Side-chain swaps in a nanobody against a bacterial Nudix hydrolase domain-containing protein

The target was a bacterial Nudix hydrolase domain-containing protein: MFTVIVKGLIVKDKKALTLKRHENQAYGAGFWELVGGKIQEGESLEEGLIREICEETGLRTTLTRLLYATTNYSSTLGSVIILVYLCQPESMAVSLSHEHMDYRWATLSQLRELIAPGIQEDLDRYGALDIDELKIP

The starting nanobody, numbered sequentially along the chain, was: QVQLQESGGGLVQPGGSLRLSCAASGSINSDNVRGWYRQAPGKQRELVAAISESGRTKYADSVKGRFTISRDNAKNTVYLQMNSLKPEDTAVYYCTAGITHDTDGYWGQGTQVTVSS

The predicted pose of the binder on its target:
């Protein structure tokens, strides 16, 4: 059985949103990640991601396109499918939930420095950051 | 599934060196990042070092210049060379594989490193 996790690469003004996990988390404490989470029964992929973004950041977003999908493993969830979407927010005003302790609207180079190593490897593998929305002329 | 086995821990004097090894059995996604975390008594787990399949590395500031992570893909093994050890490096060291997005990946059982005079 697979659990489905949806993640958003939210881009505005050539910057991407990254969130710092709260230090009290069981794993990945203090890592920078993309917003998102597990879809709920009865949700579409789009509905689940829009809900997670709003819950975690207060942002209203639209999904532009799927950037990639991959598989991985979680000791608590078992086998997982991870889908990463490019998203466009209505504003840059973030209101964090208790699950995260910081956020950054990061340039491409800042994102590569901050993002957790496994997430960075996936983003690079699929060319997810090679997009016009982040390209600085 | 994947199982990770650490070795190489032990007791060492300050300024000494240890080399940790982590052998993986089973099938690992070839793009999985491998890493080392540590947990000292009364502290939370923290990243020590990570290495991608392509060899890109990342280190905690507290270990930069003293620790080196490397991998041997043919043996499916990751190493942590720890030099100039300090008492504050005392911890259980865990190797990991496949930590990305909301997934904790695979973790070894841990190996104790104690730096004491």
């Amino acid at each position: 059985m697979f659990t489905v996790i949806v993640k958003g690469l939210i881009v505005k003004d050539k910057k991407a949103l990254t969130l710092k996990r709260h230090e009290n988390q069981a794993y990945g404490a203090g890592f920078w990640e993309l917003v998102g989470g597990k879809i709920q029964e009865g949700e579409s992929l789009e509905e689940g991601l829009i809900r997670e973004i709003c819950e975690e950041t207060g942002l209203r977003t639209t999904l532009t396109r799927l950037l990639y999908a991959t598989t991985n493993y979680s000791s608590t969830l078992g086998s997982v499918i991870i889908l990463v979407y490019l998203c466009q927010p209505e504003s840059m005003a973030v209101s964090l939930s208790h699950e995260h302790m910081d956020y950054r609207w990061a340039t491409l180079s800042q994102l590569r420095e901050l993002i957790a190593p496994g997430i960075q490897e996936d983003l690079d593998r699929y060319g997810a950051l090679d997009i016009d929305e982040l390209k600085i002329p | 599934q994947v199982q990770l086995q650490e070795s190489g821990g032990g007791l060492v004097q300050p300024g000494g060196s240890l080399r940790l090894s982590c052998a993986a059995s089973g099938s690992i996604n070839s793009d999985n990042v491998r890493g080392w975390y540590r947990q000292a008594p009364g502290k939370q787990r923290e990243l020590v070092a990570a290495i991608s399949e392509s060899g890109r590395t990342k280190y905690a500031d507290s270990v930069k210049g003293r620790f080196t992570i490397s991998r041997d893909n043919a043996k499916n093994t990751v190493y942590l060379q720890m030099n100039s050890l300090k008492p504050e490096d005392t911890a259980v060291y865990y190797c990991t594989a496949g930590i990305t997005h909301d997934t904790d990946g695979y973790w070894g059982q841990g190996t104790q490193v104690t730096v004491s005079s």

All structures and outcomes here were predicted rather than measured, and real binding may differ.

The first design swapped binder asparagine 29 to glycine, serine 52 to tyrosine and tyrosine 106 to serine. Asn29 and Ser52 had grazed target Arg125 and Glu121, respectively, and Tyr106 had rested on target Tyr73. It ranked far worse than the starting nanobody, which remained the template. No reliable complex emerged, perhaps because of crowding at position 52 or the lost aromatic contact.

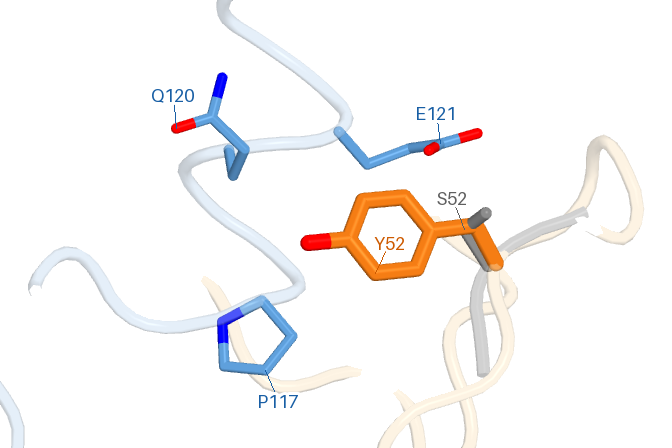
Serine 52 to tyrosine, with the old side chain gray, the new one orange and target Pro117, Gln120 and Glu121 blue. The close-ups each come from a single predicted structure, whose polar contacts are dashed; the discussion ignores those that don't recur across predictions.

The second design changed glycine 98 to valine and aspartate 104 to tyrosine. The Gly98 backbone had hydrogen-bonded to target Asn72, while Asp104 had touched target Tyr27 and Ser74 and bonded to Ser75. Predicted affinity fell sharply. The binder could not be placed with confidence, possibly because its CDR3 loop had no room for the added bulk.

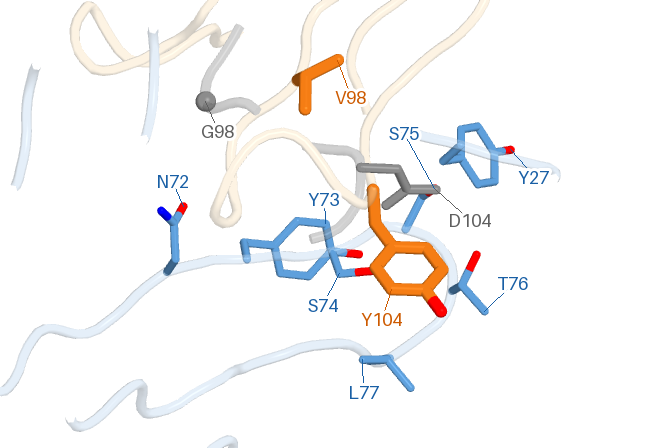
Aspartate 104 to tyrosine and glycine 98 to valine, with target Tyr27 and Asn72 through Leu77.

The third design swapped histidine 101 to threonine. His101 had lain against target Lys7, Ile82 and Ile119 and hydrogen-bonded to Tyr68. Predicted affinity rose, and this became the template. The binder shifted, with Thr101 touching target Phe31 and bonding to Arg21 and Glu33, while binder Tyr37 gained a bond to the target Ala29 backbone. The smaller residue probably allowed a better overall fit.

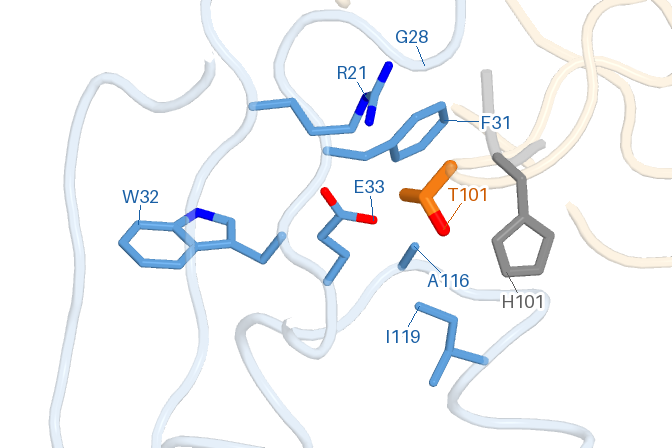
Histidine 101 to threonine near target Arg21, Phe31 and Glu33, with the old binder overlaid on the new pose.

Next came isoleucine 99 to threonine, threonine 103 to lysine and tyrosine 106 to glutamate. The old residues had contacted target Tyr27, Asn72 through Ser74, and Ser75, respectively. The modelled interaction got much weaker. Thr99 made only faint contact, Glu106 bonded to target Ser75, and Lys103 formed a salt bridge with target Glu99 but sat near Arg21. Repulsion and lost packing may have outweighed the new bonds.

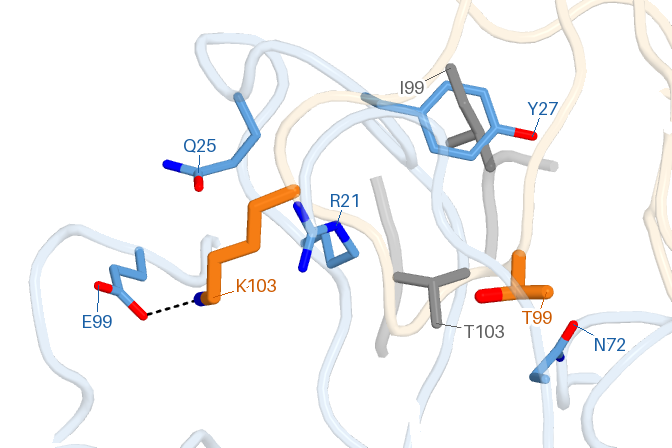
Threonine 103 to lysine and isoleucine 99 to threonine near target Arg21, Tyr27 and Glu99, with the old binder overlaid.

The fifth design swapped alanine 50 to isoleucine, aspartate 104 to alanine and tyrosine 106 to asparagine. Ala50 had touched target Phe31 and Pro117, Asp104 had bonded along target Ser74 to Thr76, and Tyr106 had met target Ser75. It ranked far worse and gave no dependable pose. Crowding at position 50 and the loss of aspartate's polar group were both plausible causes.

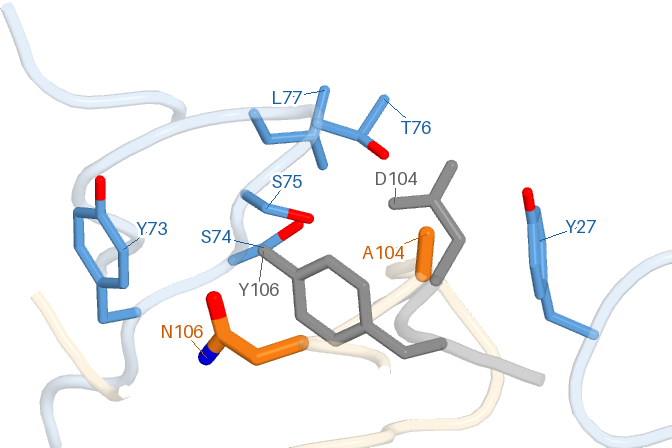
Aspartate 104 to alanine and tyrosine 106 to asparagine, with target Tyr27 and Tyr73 through Leu77.

The sixth design changed threonine 100 to glutamate. Thr100 had only brushed target Tyr27, Gly28 and Asn72. Predicted affinity was about the same, so the template stayed. In a shifted pose, Glu100 reached target Ile82 and Ile119 and bonded through its backbone to Arg21, but the like charge of nearby target Asp122 may have offset these gains.

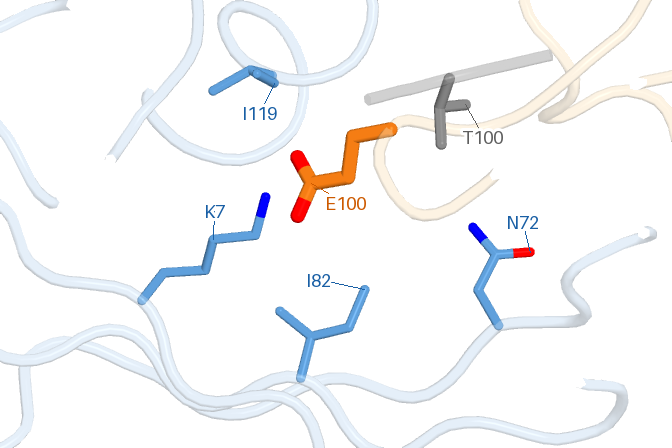
Threonine 100 to glutamate, with target Lys7, Asn72, Ile82 and Ile119.

Another single swap, aspartate 31 to phenylalanine, replaced a binder residue that had leaned on target Asn72. Predicted affinity was lower. The ring found no stable partner, and binder Tyr37 lost its hold on target Ala29. In this setting, the substitution apparently disturbed the fit without compensation.

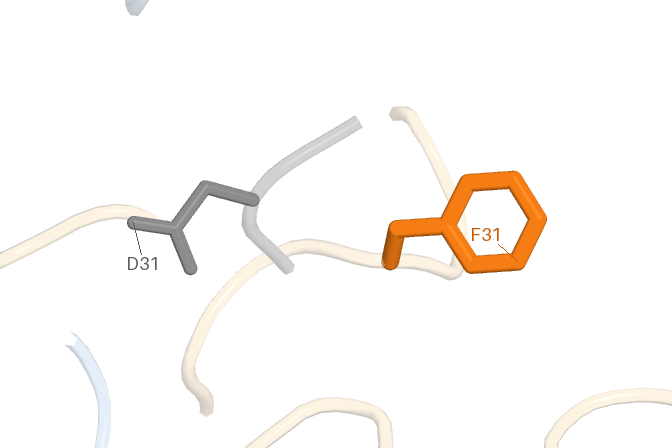
Aspartate 31 to phenylalanine, with the old binder overlaid and no target residue near enough to draw.

The eighth design swapped serine 52 to phenylalanine, serine 54 to asparagine and arginine 56 to histidine, all in CDR2. Both serines had hydrogen-bonded to target Glu121, and Arg56 had formed a salt bridge with target Asp124. The modelled interaction got far weaker. The binder moved, and although Phe52 covered target Pro117, Gln120 and Glu121, the other new residues made no lasting contact. Ring packing seemingly could not replace the polar network.

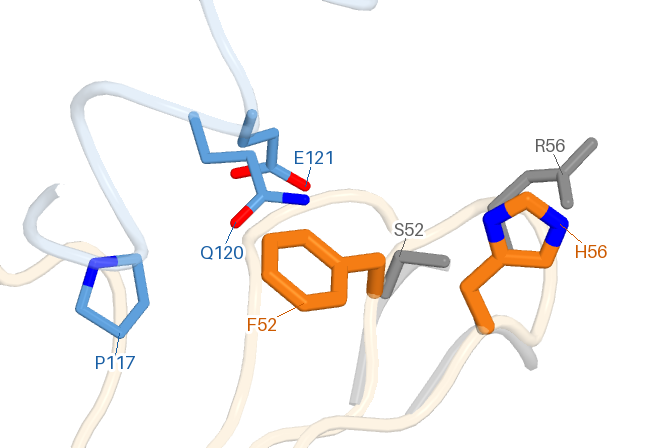
Serine 52 to phenylalanine and arginine 56 to histidine near target Pro117, Gln120 and Glu121, with the old binder overlaid.

The ninth design combined aspartate 31 to phenylalanine, lysine 58 to isoleucine and threonine 100 to glutamate. Asp31 and Thr100 had lain by target Asn72, while Lys58 had touched target Glu113 and Pro117 and bonded to Gln120 and the Arg112 backbone. It ranked better and became the template.

As the pose shifted, Ile58 settled on target Phe31 and Pro117, Glu100 formed a salt bridge with target Lys7, and the binder's own Phe31 met target Asn72. Isoleucine suited that nonpolar patch, and neither companion swap had helped alone, but the gain could have come from Ile58 or from the combination.

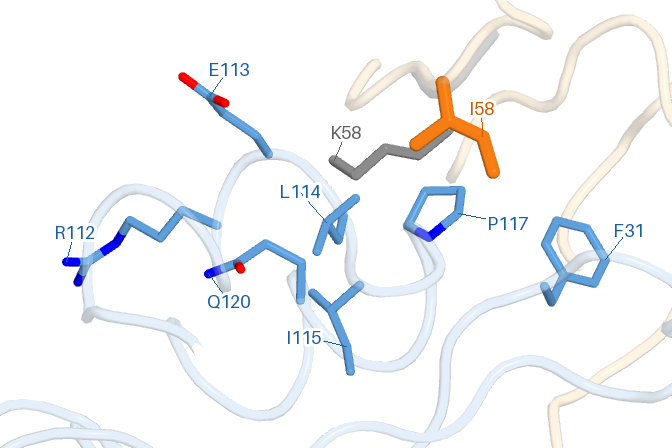
Lysine 58 to isoleucine, with target Phe31, Glu113, Pro117 and Gln120.

The tenth design changed asparagine 29 to tyrosine, alanine 50 to tyrosine and arginine 56 to lysine. Asn29 had bonded to target Asn72, Ala50 had sat against target Phe31 and Pro117, and Arg56 had paired with target Asp124. Predicted affinity fell steeply. Tyr29 skimmed target Arg125, Tyr50 kept only target Pro117, and Lys56 had no consistent partner. A large ring at position 50 may have displaced the binder, whose Tyr37 also lost its hydrogen bonds.

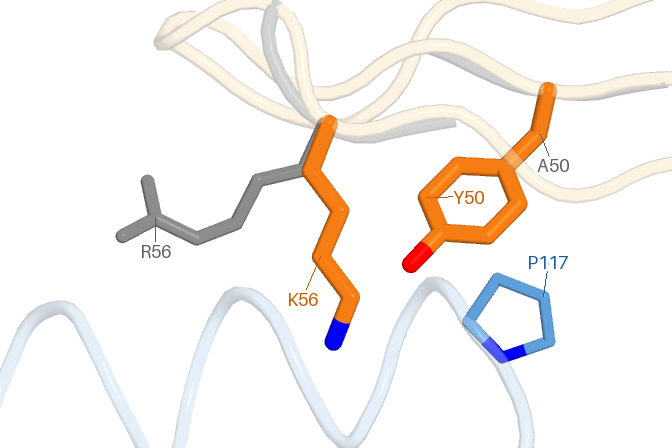
Arginine 56 to lysine and alanine 50 to tyrosine near target Pro117, with the old binder overlaid.

Then came asparagine 29 to serine, glutamate 53 to arginine and arginine 56 to serine. Asn29 and Arg56 had held target Asn72 and Asp124, and Glu53 had bonded through its backbone to target Glu121 despite their like charges. This design ranked far worse. Arg53 formed a salt bridge with target Glu121 but approached the positive Arg125, while both serines largely disengaged. Those losses may have added up, though no swap could be blamed individually.

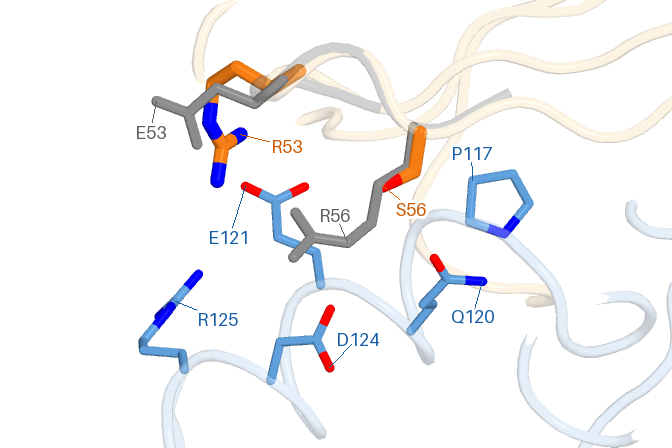
Arginine 56 to serine and glutamate 53 to arginine, with target Glu121, Asp124 and Arg125.

The twelfth design swapped valine 33 to isoleucine, isoleucine 51 to tyrosine and isoleucine 58 to tyrosine. All had contacted target Pro117, Ile51 only faintly, and Ile58 had also touched target Phe31. Predicted affinity was much lower, with no trustworthy pose. Enlarging these side chains together probably overfilled the space around the proline.

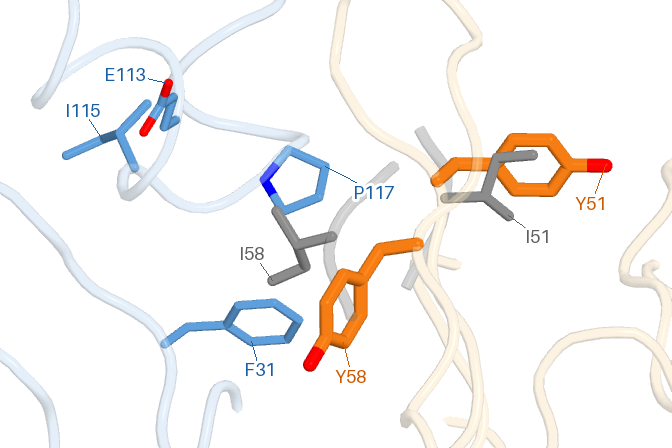
Isoleucines 58 and 51 to tyrosine, with target Phe31, Glu113, Ile115 and Pro117.

The thirteenth design changed arginine 56 to serine, isoleucine 99 to asparagine and threonine 103 to glutamate. Arg56 had paired with target Asp124, Ile99 had lain along target Asn72 to Ser74, and the Thr103 backbone had bonded to target Tyr27 and Thr76. The ranking hardly moved, and the template was kept. Ser56 touched target Pro117, Asn99 bonded to the target Tyr73 backbone, and Glu103 retained only the Tyr27 bond. Gains and losses seemed to balance, suggesting that the Arg56 salt bridge was dispensable.

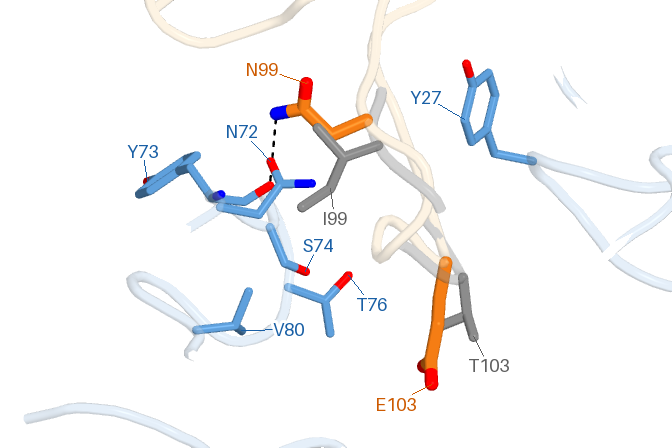
Isoleucine 99 to asparagine and threonine 103 to glutamate, with target Tyr27, Asn72, Tyr73 and Thr76.

The fourteenth design swapped serine 52 to glycine and glutamate 53 to arginine. Both had bonded to target Glu121, and Ser52 had also touched target Pro117. The modelled interaction got stronger, making this the template. Gly52 made little contact, and Arg53 kept the backbone bond without forming a salt bridge. Relief of charge repulsion may have helped, but Arg53 had also appeared in a much poorer design, so its companions probably mattered.

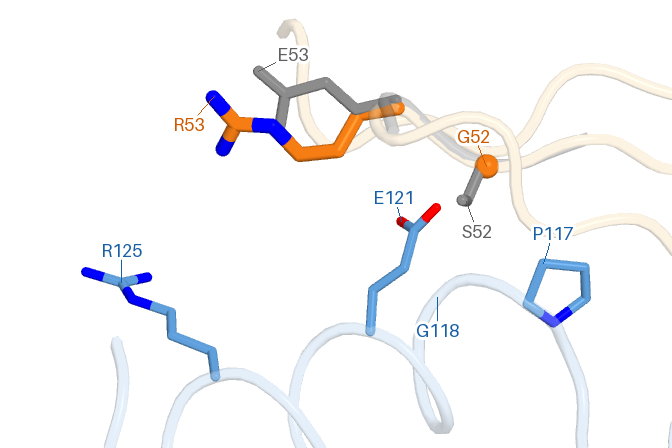
Serine 52 to glycine and glutamate 53 to arginine, with target Pro117, Gly118, Glu121 and Arg125.

The fifteenth design changed serine 30 to leucine, arginine 56 to serine and isoleucine 99 to asparagine. Ser30 had lacked a regular partner, Arg56 had contacted target Pro117, Gln120, Glu121 and Asp124, and Ile99 had lined target Asn72 to Ser74. Predicted affinity was higher, and the swaps were kept. Leu30 and binder Phe31 met target Tyr73, Ser56 bonded to target Glu121, and Asn99 bonded to target Asn72 and the Tyr73 backbone. New nonpolar packing and short polar links plausibly worked together.

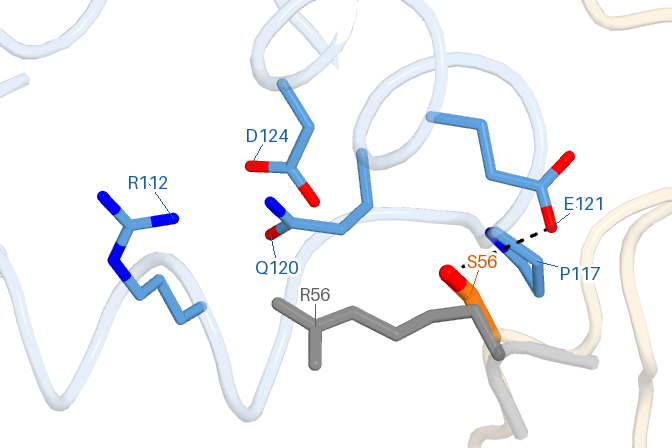
Arginine 56 to serine, with target Pro117, Gln120, Glu121 and Asp124.

This design was the best overall, ranking far better than the start with a confidently predicted interface. It carried Leu30, Phe31, Gly52, Arg53, Ser56, Ile58, Asn99, Glu100 and Thr101.

Its sequence was: QVQLQESGGGLVQPGGSLRLSCAASGSINLFNVRGWYRQAPGKQRELVAAIGRSGSTIYADSVKGRFTISRDNAKNTVYLQMNSLKPEDTAVYYCTAGNETDTDGYWGQGTQVTVSS

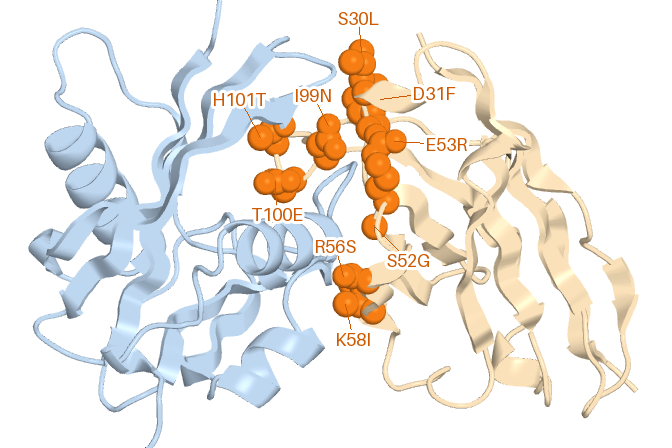
The final complex, with the target pale blue, the binder pale orange and changed side chains as orange spheres.

Overall, the predictions favored nonpolar cover for target Phe31 and Pro117, supplied by binder Leu47, a small Ala50 and Ile58, and for target Tyr73, supplied by binder Leu30 and Phe31. Around target Glu121 they favored small residues at binder positions 52, 54 and 56 and no acid at 53, with the CDR2 backbone providing hydrogen bonds. In CDR3 they favored polar side chains: Asn99 at target Asn72, Glu100 at target Lys7, a compact Thr101, and Asp102 at target Ser74 and Ser75. Binder Tyr37 anchored the target backbone at Gly28 and Ala29.

The predictions disfavored designs with added bulk at binder positions 50 to 52, tyrosine at 58, or replacements for Asn29, Asp104 or Tyr106. Those warnings all came from combined swaps, and only threonine at 101 raised predicted affinity on its own.